Biochemist: The target is an McjB C-terminal domain-containing protein from Turicibacter, annotated as microcin J25-processing, and this may be just one domain of it.

Target: MPKLKVFIRLGLVKQWLLIRVFILSGIYRFKMLYLPFKYLKKQMGVAKSESKKEVPLSYYEEARSIRNIVLLVCKHTPWESKCLVQALLVQHFLKRKGIATTLYLGVNKDKQDHLMAHAWIRCGEMIVTGQYEKDHFIEVAKFSNESLI

Starting 75-residue minibinder: QEEEEEEEEEEEEKAERQSFLKEIYVLALEEEGEEEGAEEIVAGFDFDEDEEALDYALQFLFRFMMLGKFPKRRQ

Here is the predicted structure of the unmutated complex.
């Protein structure tokens, strides 16, 4: 399989990181489906607050690196790893690097009046994941983990 | 004039946010079988002030996003 050959050619550090992202995506799916919301809320940080918009340029390099890995892994999980899981994964790994983020939730309705929802996550002035669709949604909540850094 | 337009847009966005949160809360009540009078219950809510109401709505929203549809009651 070409995917296995690409994986094997990655360095050991990147291989380990991909495995960790893969496992954690499943853990987040389990938490969202089966655990009380309060446990996930505690991790996301303070409601109605935002992380700083002025950050060192090195933070943007870290955010881009984590985004690429998260998007790659979530494309290949056997469970659905959509925008909310992606945002939580980005939050987790940037927090481990001491980088605060703000997670946003938005909603809207389609032409058939059905509810739609989206999540995106911001580091500094960069929307790390979920940028393209966010302008179609009305923000209904936000959480910042700046106080947990 | 531009300042007045910004204030109207901000107020409209805030009202739209509250309206969506009320709708999400009503949908959560309907899932639990408390459909009657749900819209009257939420009419007075301010989700900027009531953390418990917001948490209830967001818990439902998270499950909706994960499942793609509102879960049906099984028993």
């Amino acid at each position: 399989m070409p995917k296995l050959k690409v994986f094997i050619r990655l360095g050991l550090v990147k291989q380990w990181l991909l495995i960790r992202v893969f496992i954690l995506s499943g853990i987040y799916r389990f938490k969202m489906l089966y655990l009380p919301f309060k446990y996930l809320k505690k991790q996301m940080g303070v409601a109605k607050s935002e992380s700083k918009k002025e950050v060192p340029l090195s933070y943007y390099e870290e955010a881009r690196s984590i985004r690429n890995i998260v998007l790659l892994v979530c494309k290949h999980t056997p469970w659905e790893s959509k925008c909310l899981v992606q945002a939580l994964l980005v939050q987790h790994f940037l927090k481990r690097k001491g980088i605060a983020t703000t997670l946003y939730l938005g909603v809207n309705k389609d032409k058939q009046d059905h509810l739609m929802a989206h999540a995106w996550i911001r580091c500094g002035e960069m929307i790390v994941t979920g940028q393209y669709e966010k302008d179609h949604f009305i923000e209904v909540a936000k959480f910042s983990n700046e106080s947990l850094i | 004039q531009e300042e007045e337009e910004e204030e109207e847009e901000e107020e409209e966005e805030k009202a739209e946010r509250q309206s969506f949160l009320k709708e999400i809360y009503v949908l959560a009540l309907e899932e639990e079988g408390e459909e009657e009078g749900a819209e009257e219950i939420v009419a007075g809510f301010d989700f900027d002030e009531d953390e418990e109401a917001l948490d209830y709505a967001l818990q439902f929203l998270f499950r909706f996003m994960m499942l793609g549809k509102f879960p049906k009651r099984r028993q």

Where does the binder sit?

Structural biologist: Its first and third helices lie against a site built from target helices, strands and loops. Every structure and outcome here is computed, with none measured in an assay.

Biochemist: Taking the start as the working design, what do the binder changes Leu21Met and Phe47Asn do?

Structural biologist: Predicted affinity decreases sharply. Met21 rests against the target's Val140, as leucine does, while Asn47 gives up phenylalanine's faint contact with target Lys48. Elsewhere, binder Leu58 loses the target's Ala141 and Phe143. That may weaken the hydrophobic interface, but neither change can be blamed alone.

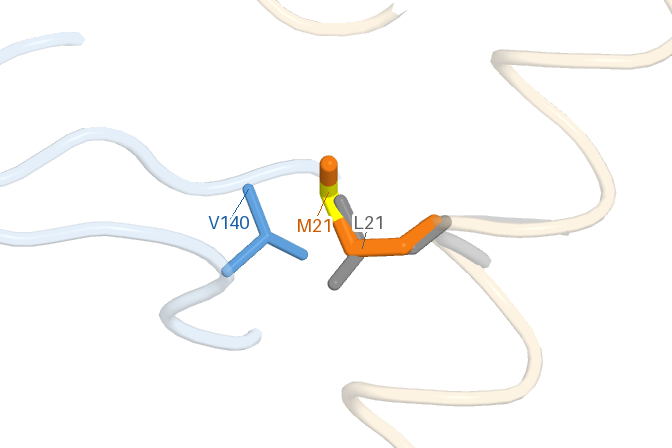
Leu21Met beside target Val140, with the old side chain gray, the new one orange and the target's residues blue. Dashes in these pictures mark polar contacts in a single prediction; the text goes by what most predictions agree on, which may be fewer bonds.

Biochemist: What about Arg17Glu with Phe47Glu?

Structural biologist: The predicted effect is strongly negative. Arg17 lies across the target's Glu139 and Val140, whereas Glu17 keeps only the valine, perhaps because like charges repel. Glu47, like phenylalanine, only grazes target Lys48.

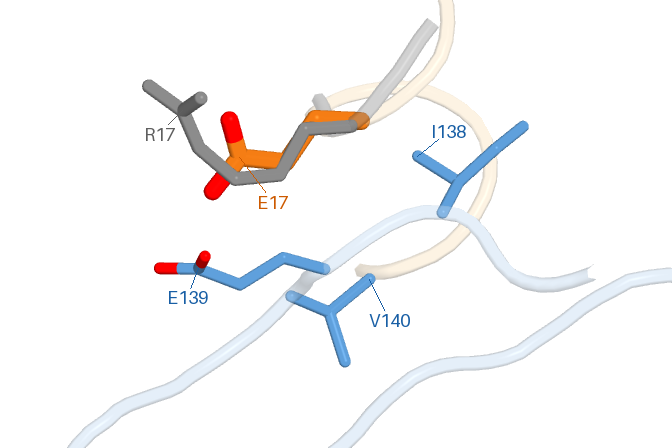
Arg17Glu with target Ile138, Glu139 and Val140.

Biochemist: And Phe20Ile with Asp48Gln?

Structural biologist: This mutant is expected to reduce affinity. The Phe20 ring spans the target's Val107, Asn108, Lys109 and Ile138, but the smaller isoleucine reaches only Val107 and Ile138. Gln48 preserves the backbone hydrogen bond to target Lys48, so lost ring coverage is the likelier cause.

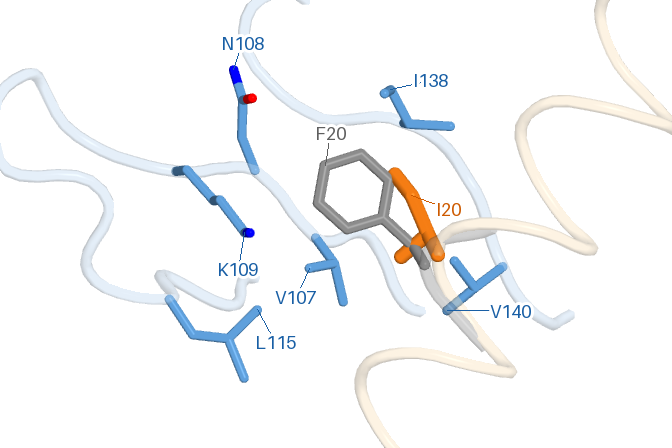
Phe20Ile with target Val107, Asn108, Lys109 and Ile138.

Biochemist: How do Ile24His and Met66Arg fare?

Structural biologist: They are predicted to be severely deleterious, and the binder can no longer be placed reliably. In the working design, Ile24 brushes the target's Val107 and Leu115, and Met66 meets its Arg29, Met32 and Val85. Arginine might be repelled by Arg29, but the uncertain structure leaves that a guess.

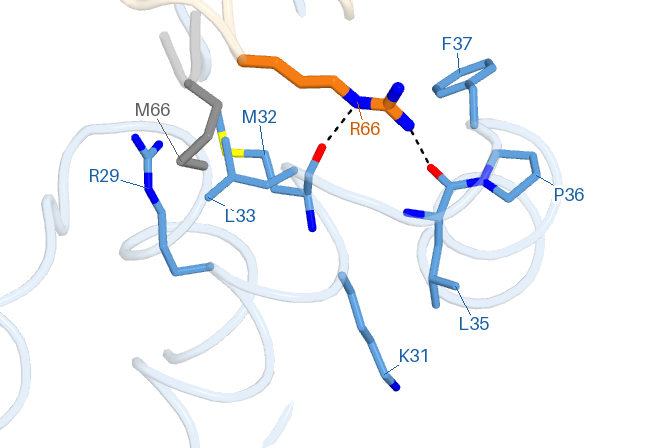
Met66Arg with target Arg29, Met32 and Leu33.

Biochemist: Suppose Arg17Ile is paired with Phe20Val.

Structural biologist: Predicted affinity decreases. Ile17 only skims the target strand that arginine lies along. Val20 touches the target's Val107 and Val140 but misses Asn108, Lys109 and Ile138. Both branched side chains seem too short for the surface they inherit.

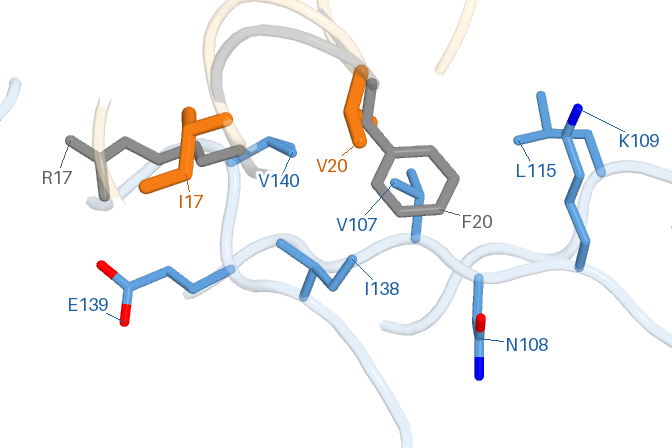
Phe20Val and Arg17Ile with target Val107, Lys109, Ile138, Glu139 and Val140.

Biochemist: What happens with Arg17Thr and Glu51Trp?

Structural biologist: The predicted effect is negative. Thr17 keeps target Val140 and hydrogen-bonds to the backbone of Glu139. In the binder's third helix, though, Trp51 trades a salt bridge with target Lys41 for contact with the target's Lys48. The new contacts apparently do not repay the losses.

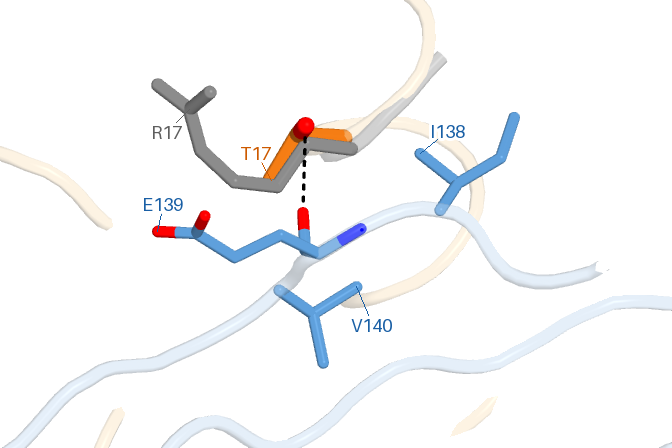
Arg17Thr with target Ile138, Glu139 and Val140.

Biochemist: And Asp50Asn with Met66Ala?

Structural biologist: Predicted affinity increases, and this mutant becomes the working design. Loop position 50 has no lasting contact either way. Ala66 gives up target Val85 but keeps Met32, gains Leu33 and hydrogen-bonds to Arg29 through its backbone. Binder Arg63 also gains contact with Leu33, including a hydrogen bond to its backbone. A small side chain may let the helix settle closer, although Asn50 could also contribute.

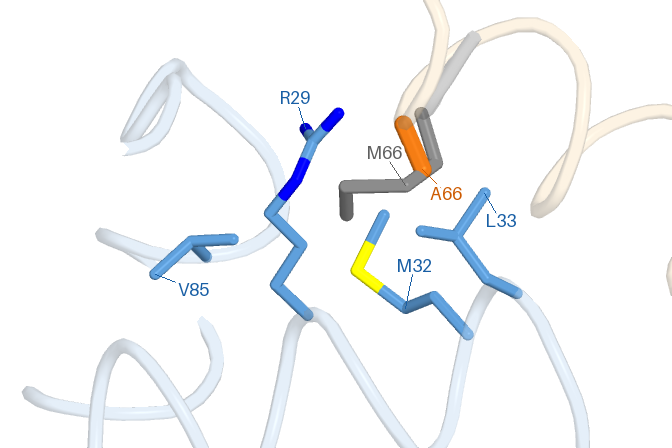
Met66Ala with target Arg29, Met32, Leu33 and Val85.

Biochemist: On that background, what do Phe20Asp and Glu51Gly do?

Structural biologist: Together they are predicted to be deleterious. Asp20 touches only the target's Val107 and Val140, putting a charge on greasy surface and losing the ring's broad coverage, which now includes Leu115. Gly51 cannot bridge to target Lys41, and glycine tends to destabilize helices.

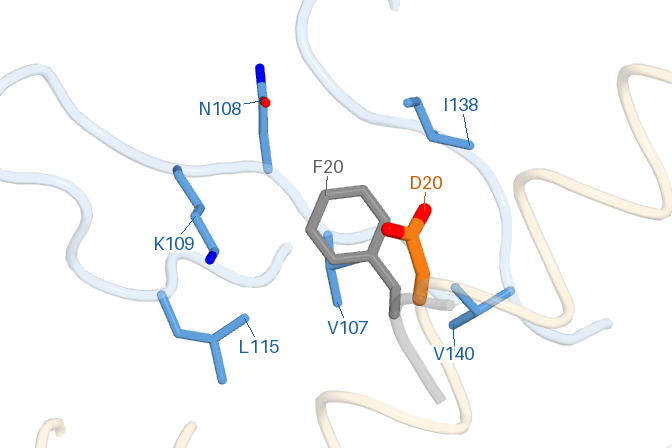
Phe20Asp with target Val107, Lys109, Leu115, Ile138 and Val140.

Biochemist: How about Arg17Lys with Ala66Val?

Structural biologist: They are expected to reduce affinity. Lys17 retains the positive charge and target Val140, yet loses Glu139. Val66 has the same partners as alanine, but binder Gln59 loses a hydrogen bond to the backbone of target Phe37, and binder Leu58 loses Phe143. The extra bulk may nudge the helix.

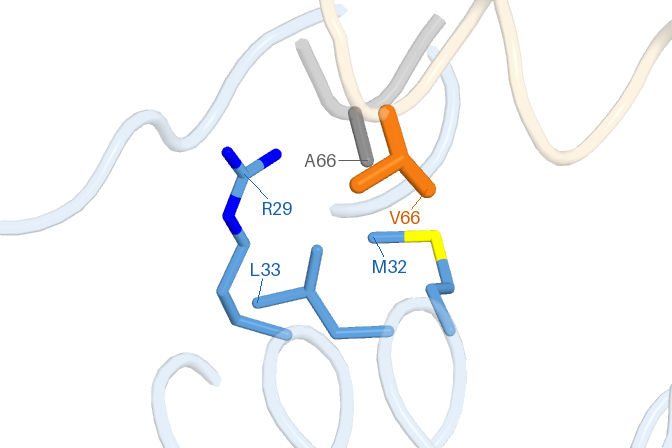
Ala66Val with target Arg29, Met32 and Leu33.

Biochemist: What about Glu35Asp and Phe62Ile?

Structural biologist: The pair is predicted to be neutral, so the working design stays. Binder position 35 makes no stable contact with either acid. Ile62 keeps the target's Phe37, Leu84 and Leu105, and exchanges Leu40 and Met44 for Met32. Binder Leu61 and Met65 also reach Leu105, which may compensate for the missing ring.

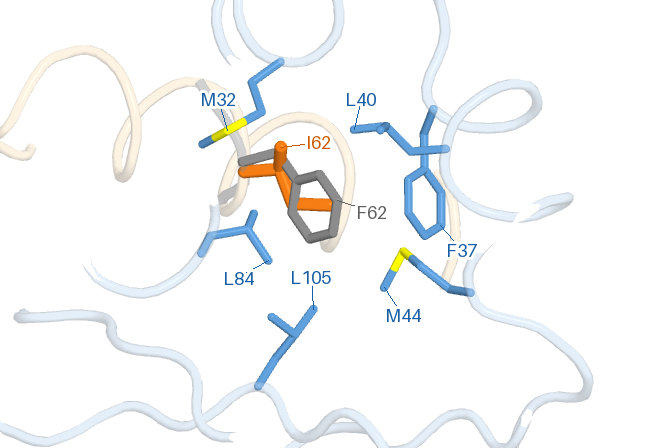
Phe62Ile with target Met32, Phe37, Leu40, Met44, Leu84 and Leu105.

Biochemist: And Arg17Leu with Glu51Gln?

Structural biologist: Predicted affinity decreases. Leu17 holds target Val140 but not Glu139, and binder Leu21 slips off Val140. Gln51 resembles glutamate in shape but, being uncharged, replaces the salt bridge to target Lys41 with a glancing contact. Charge may matter at both positions.

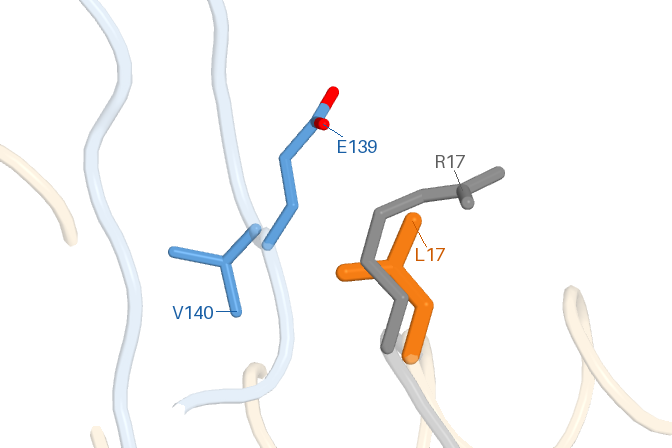
Arg17Leu with target Glu139 and Val140.

Biochemist: What comes of Asp48Arg and Leu58Glu?

Structural biologist: The predicted effect is negative. Arg48 keeps the backbone hydrogen bond to target Lys48. Leu58 sits among the target's Phe37, Leu105, Ala141 and Phe143, whereas Glu58 loses Leu105 and Phe143 and pairs with Lys41. Binder Glu51 loses its own bridge to that lysine, so hydrophobic contact seems to be spent merely relocating a salt bridge.

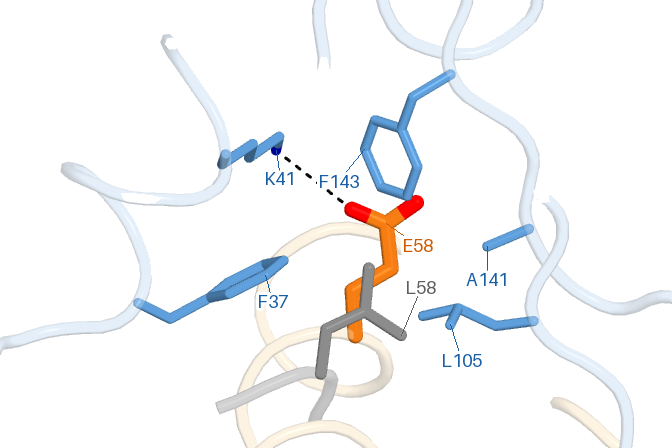
Leu58Glu with target Phe37, Lys41, Leu105, Ala141 and Phe143.

Biochemist: And Leu21Tyr with Ala66Gln?

Structural biologist: This mutant is predicted to be deleterious. Tyr21 keeps target Val140 and adds a hydrogen bond to its backbone, while Gln66 retains alanine's contacts and leans on target Arg29. However, binder Leu58 loses Ala141 and Phe143, suggesting that the larger residues disturb the fit elsewhere.

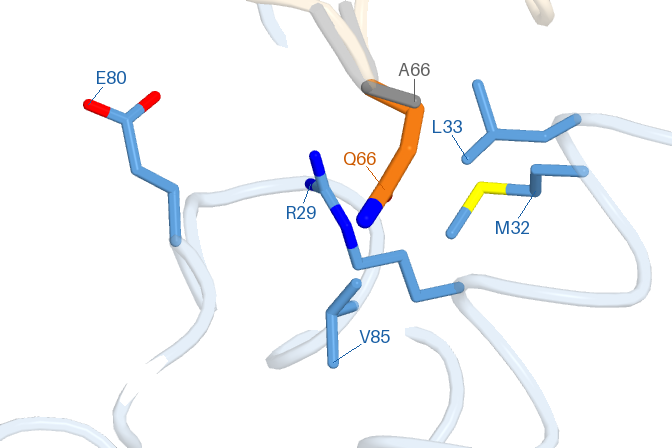
Ala66Gln with target Arg29, Met32 and Leu33.

Biochemist: What if Glu51Ser accompanies Ala66Ser?

Structural biologist: They are expected to reduce affinity. Ser51 leaves target Lys41 without one of its salt bridges. Ser66 keeps the target's Arg29 and Met32 but loses Leu33, and binder Gln59 and Arg63 lose their hydrogen bonds to the target backbone. A hydroxyl may suit this nonpolar spot poorly, though the lost bridge could be responsible instead.

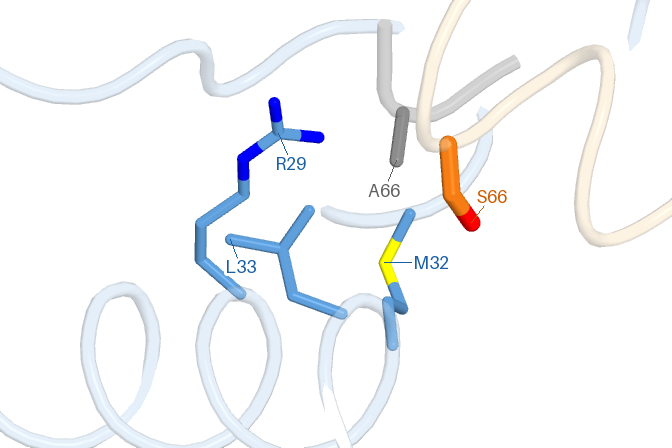
Ala66Ser with target Arg29, Met32 and Leu33.

Biochemist: How do Glu6Trp and Phe64Tyr fare?

Structural biologist: The predicted effect is positive, and both enter the working design. Position 6 has no persistent contact before or after, and Tyr64 loses phenylalanine's contact with target Ala117. Binder Gln59 gains the target's Pro36 and Phe62 gains Met32, while Leu61 loses Ala117 and Arg63 loosens from Leu33. These contacts do not clearly explain the gain.

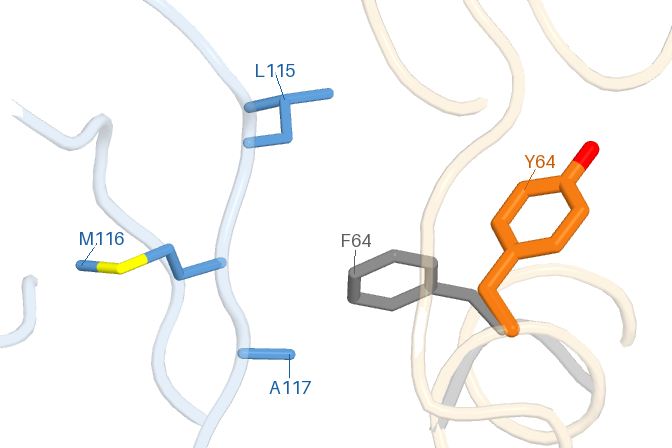
Phe64Tyr with target Leu115, Met116 and Ala117.

Biochemist: From there, what do Leu58Lys and Arg63Phe do?

Structural biologist: Predicted affinity decreases steeply. Lys58 loses target Leu105 and carries a charge in among Phe37, Ala141 and Phe143. Binder Glu51 also loses its bridge to target Lys41. Phe63, like arginine, hardly reaches target Leu33, so the lysine is the more plausible cause.

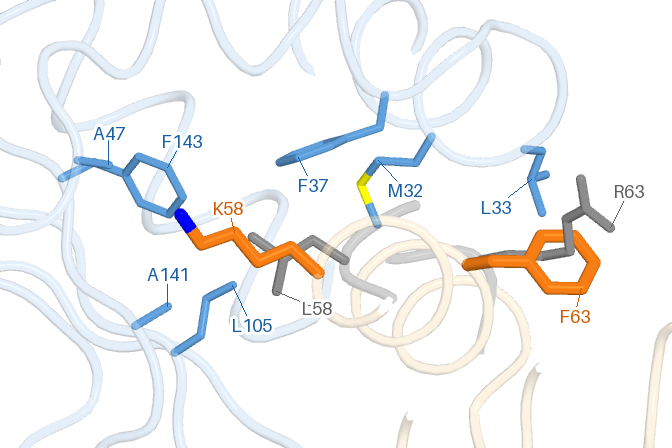
Leu58Lys and Arg63Phe with target Leu33, Phe37, Leu105, Ala141 and Phe143.

Biochemist: And Glu16Met with Leu61Arg?

Structural biologist: They are expected to reduce affinity greatly. Met16 touches target Ile138 just as glutamate does. Arg61 gives up leucine's contact with target Val107, reaching Leu105 and Ala117 and hydrogen-bonding to the backbone of Gly106. One hydrogen bond probably cannot offset placing a charge against that nonpolar surface.

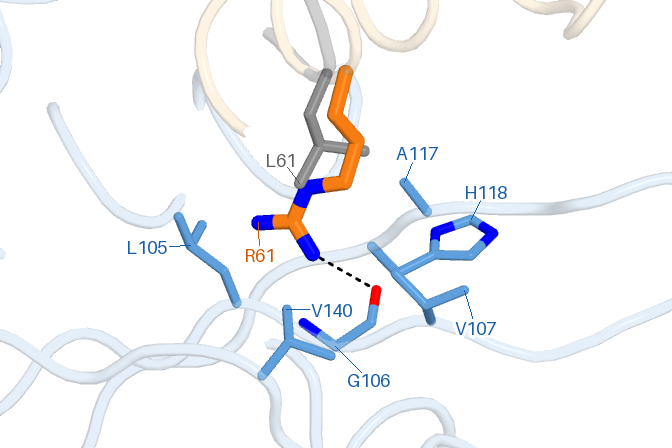
Leu61Arg with target Leu105, Gly106, Val107 and Ala117.

Biochemist: Which design is best overall?

Structural biologist: The one carrying Glu6Trp, Asp50Asn, Phe64Tyr and Met66Ala. Its interface is confidently modelled, and its predicted affinity exceeds that of the start.

Final design: QEEEEWEEEEEEEKAERQSFLKEIYVLALEEEGEEEGAEEIVAGFDFDENEEALDYALQFLFRYMALGKFPKRRQ

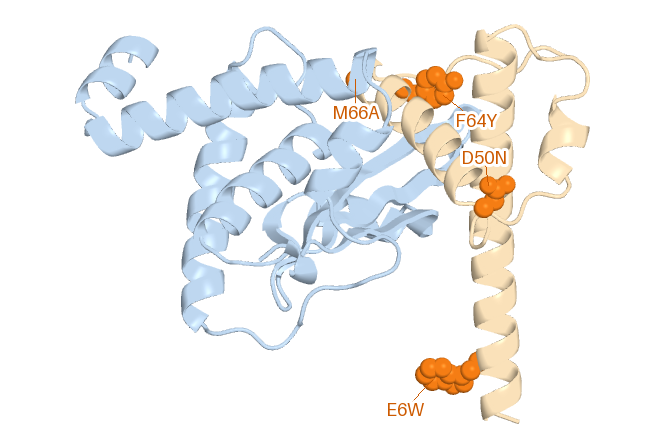
The whole final complex, with the target pale blue, the binder pale orange and side chains that differ from the start as orange spheres.

Biochemist: So what does this target want from a binder?

Structural biologist: The changes all come in pairs, so preferences at single positions are inferences. The predictions favor a hydrophobic face on the binder's third helix, with Leu58, Leu61, Phe62 and Met65 covering the target's Phe37, Leu84, Leu105, Val107 and Phe143. Isoleucine appears tolerated at 62, and alanine seems best at 66, beside the target's Arg29, Met32 and Leu33. On the binder's first helix, they favor the broad ring of Phe20 over target Val107 and Ile138, Arg17 along Glu139 and Val140, and Leu21 against Val140. The binder's acidic Glu51 and Asp55 pair with target Lys41, and its Glu23 with Lys109. The predictions disfavor charges at binder positions 58 and 61, smaller residues at 20, bulkier or polar ones at 66, and giving up Arg17 or Glu51.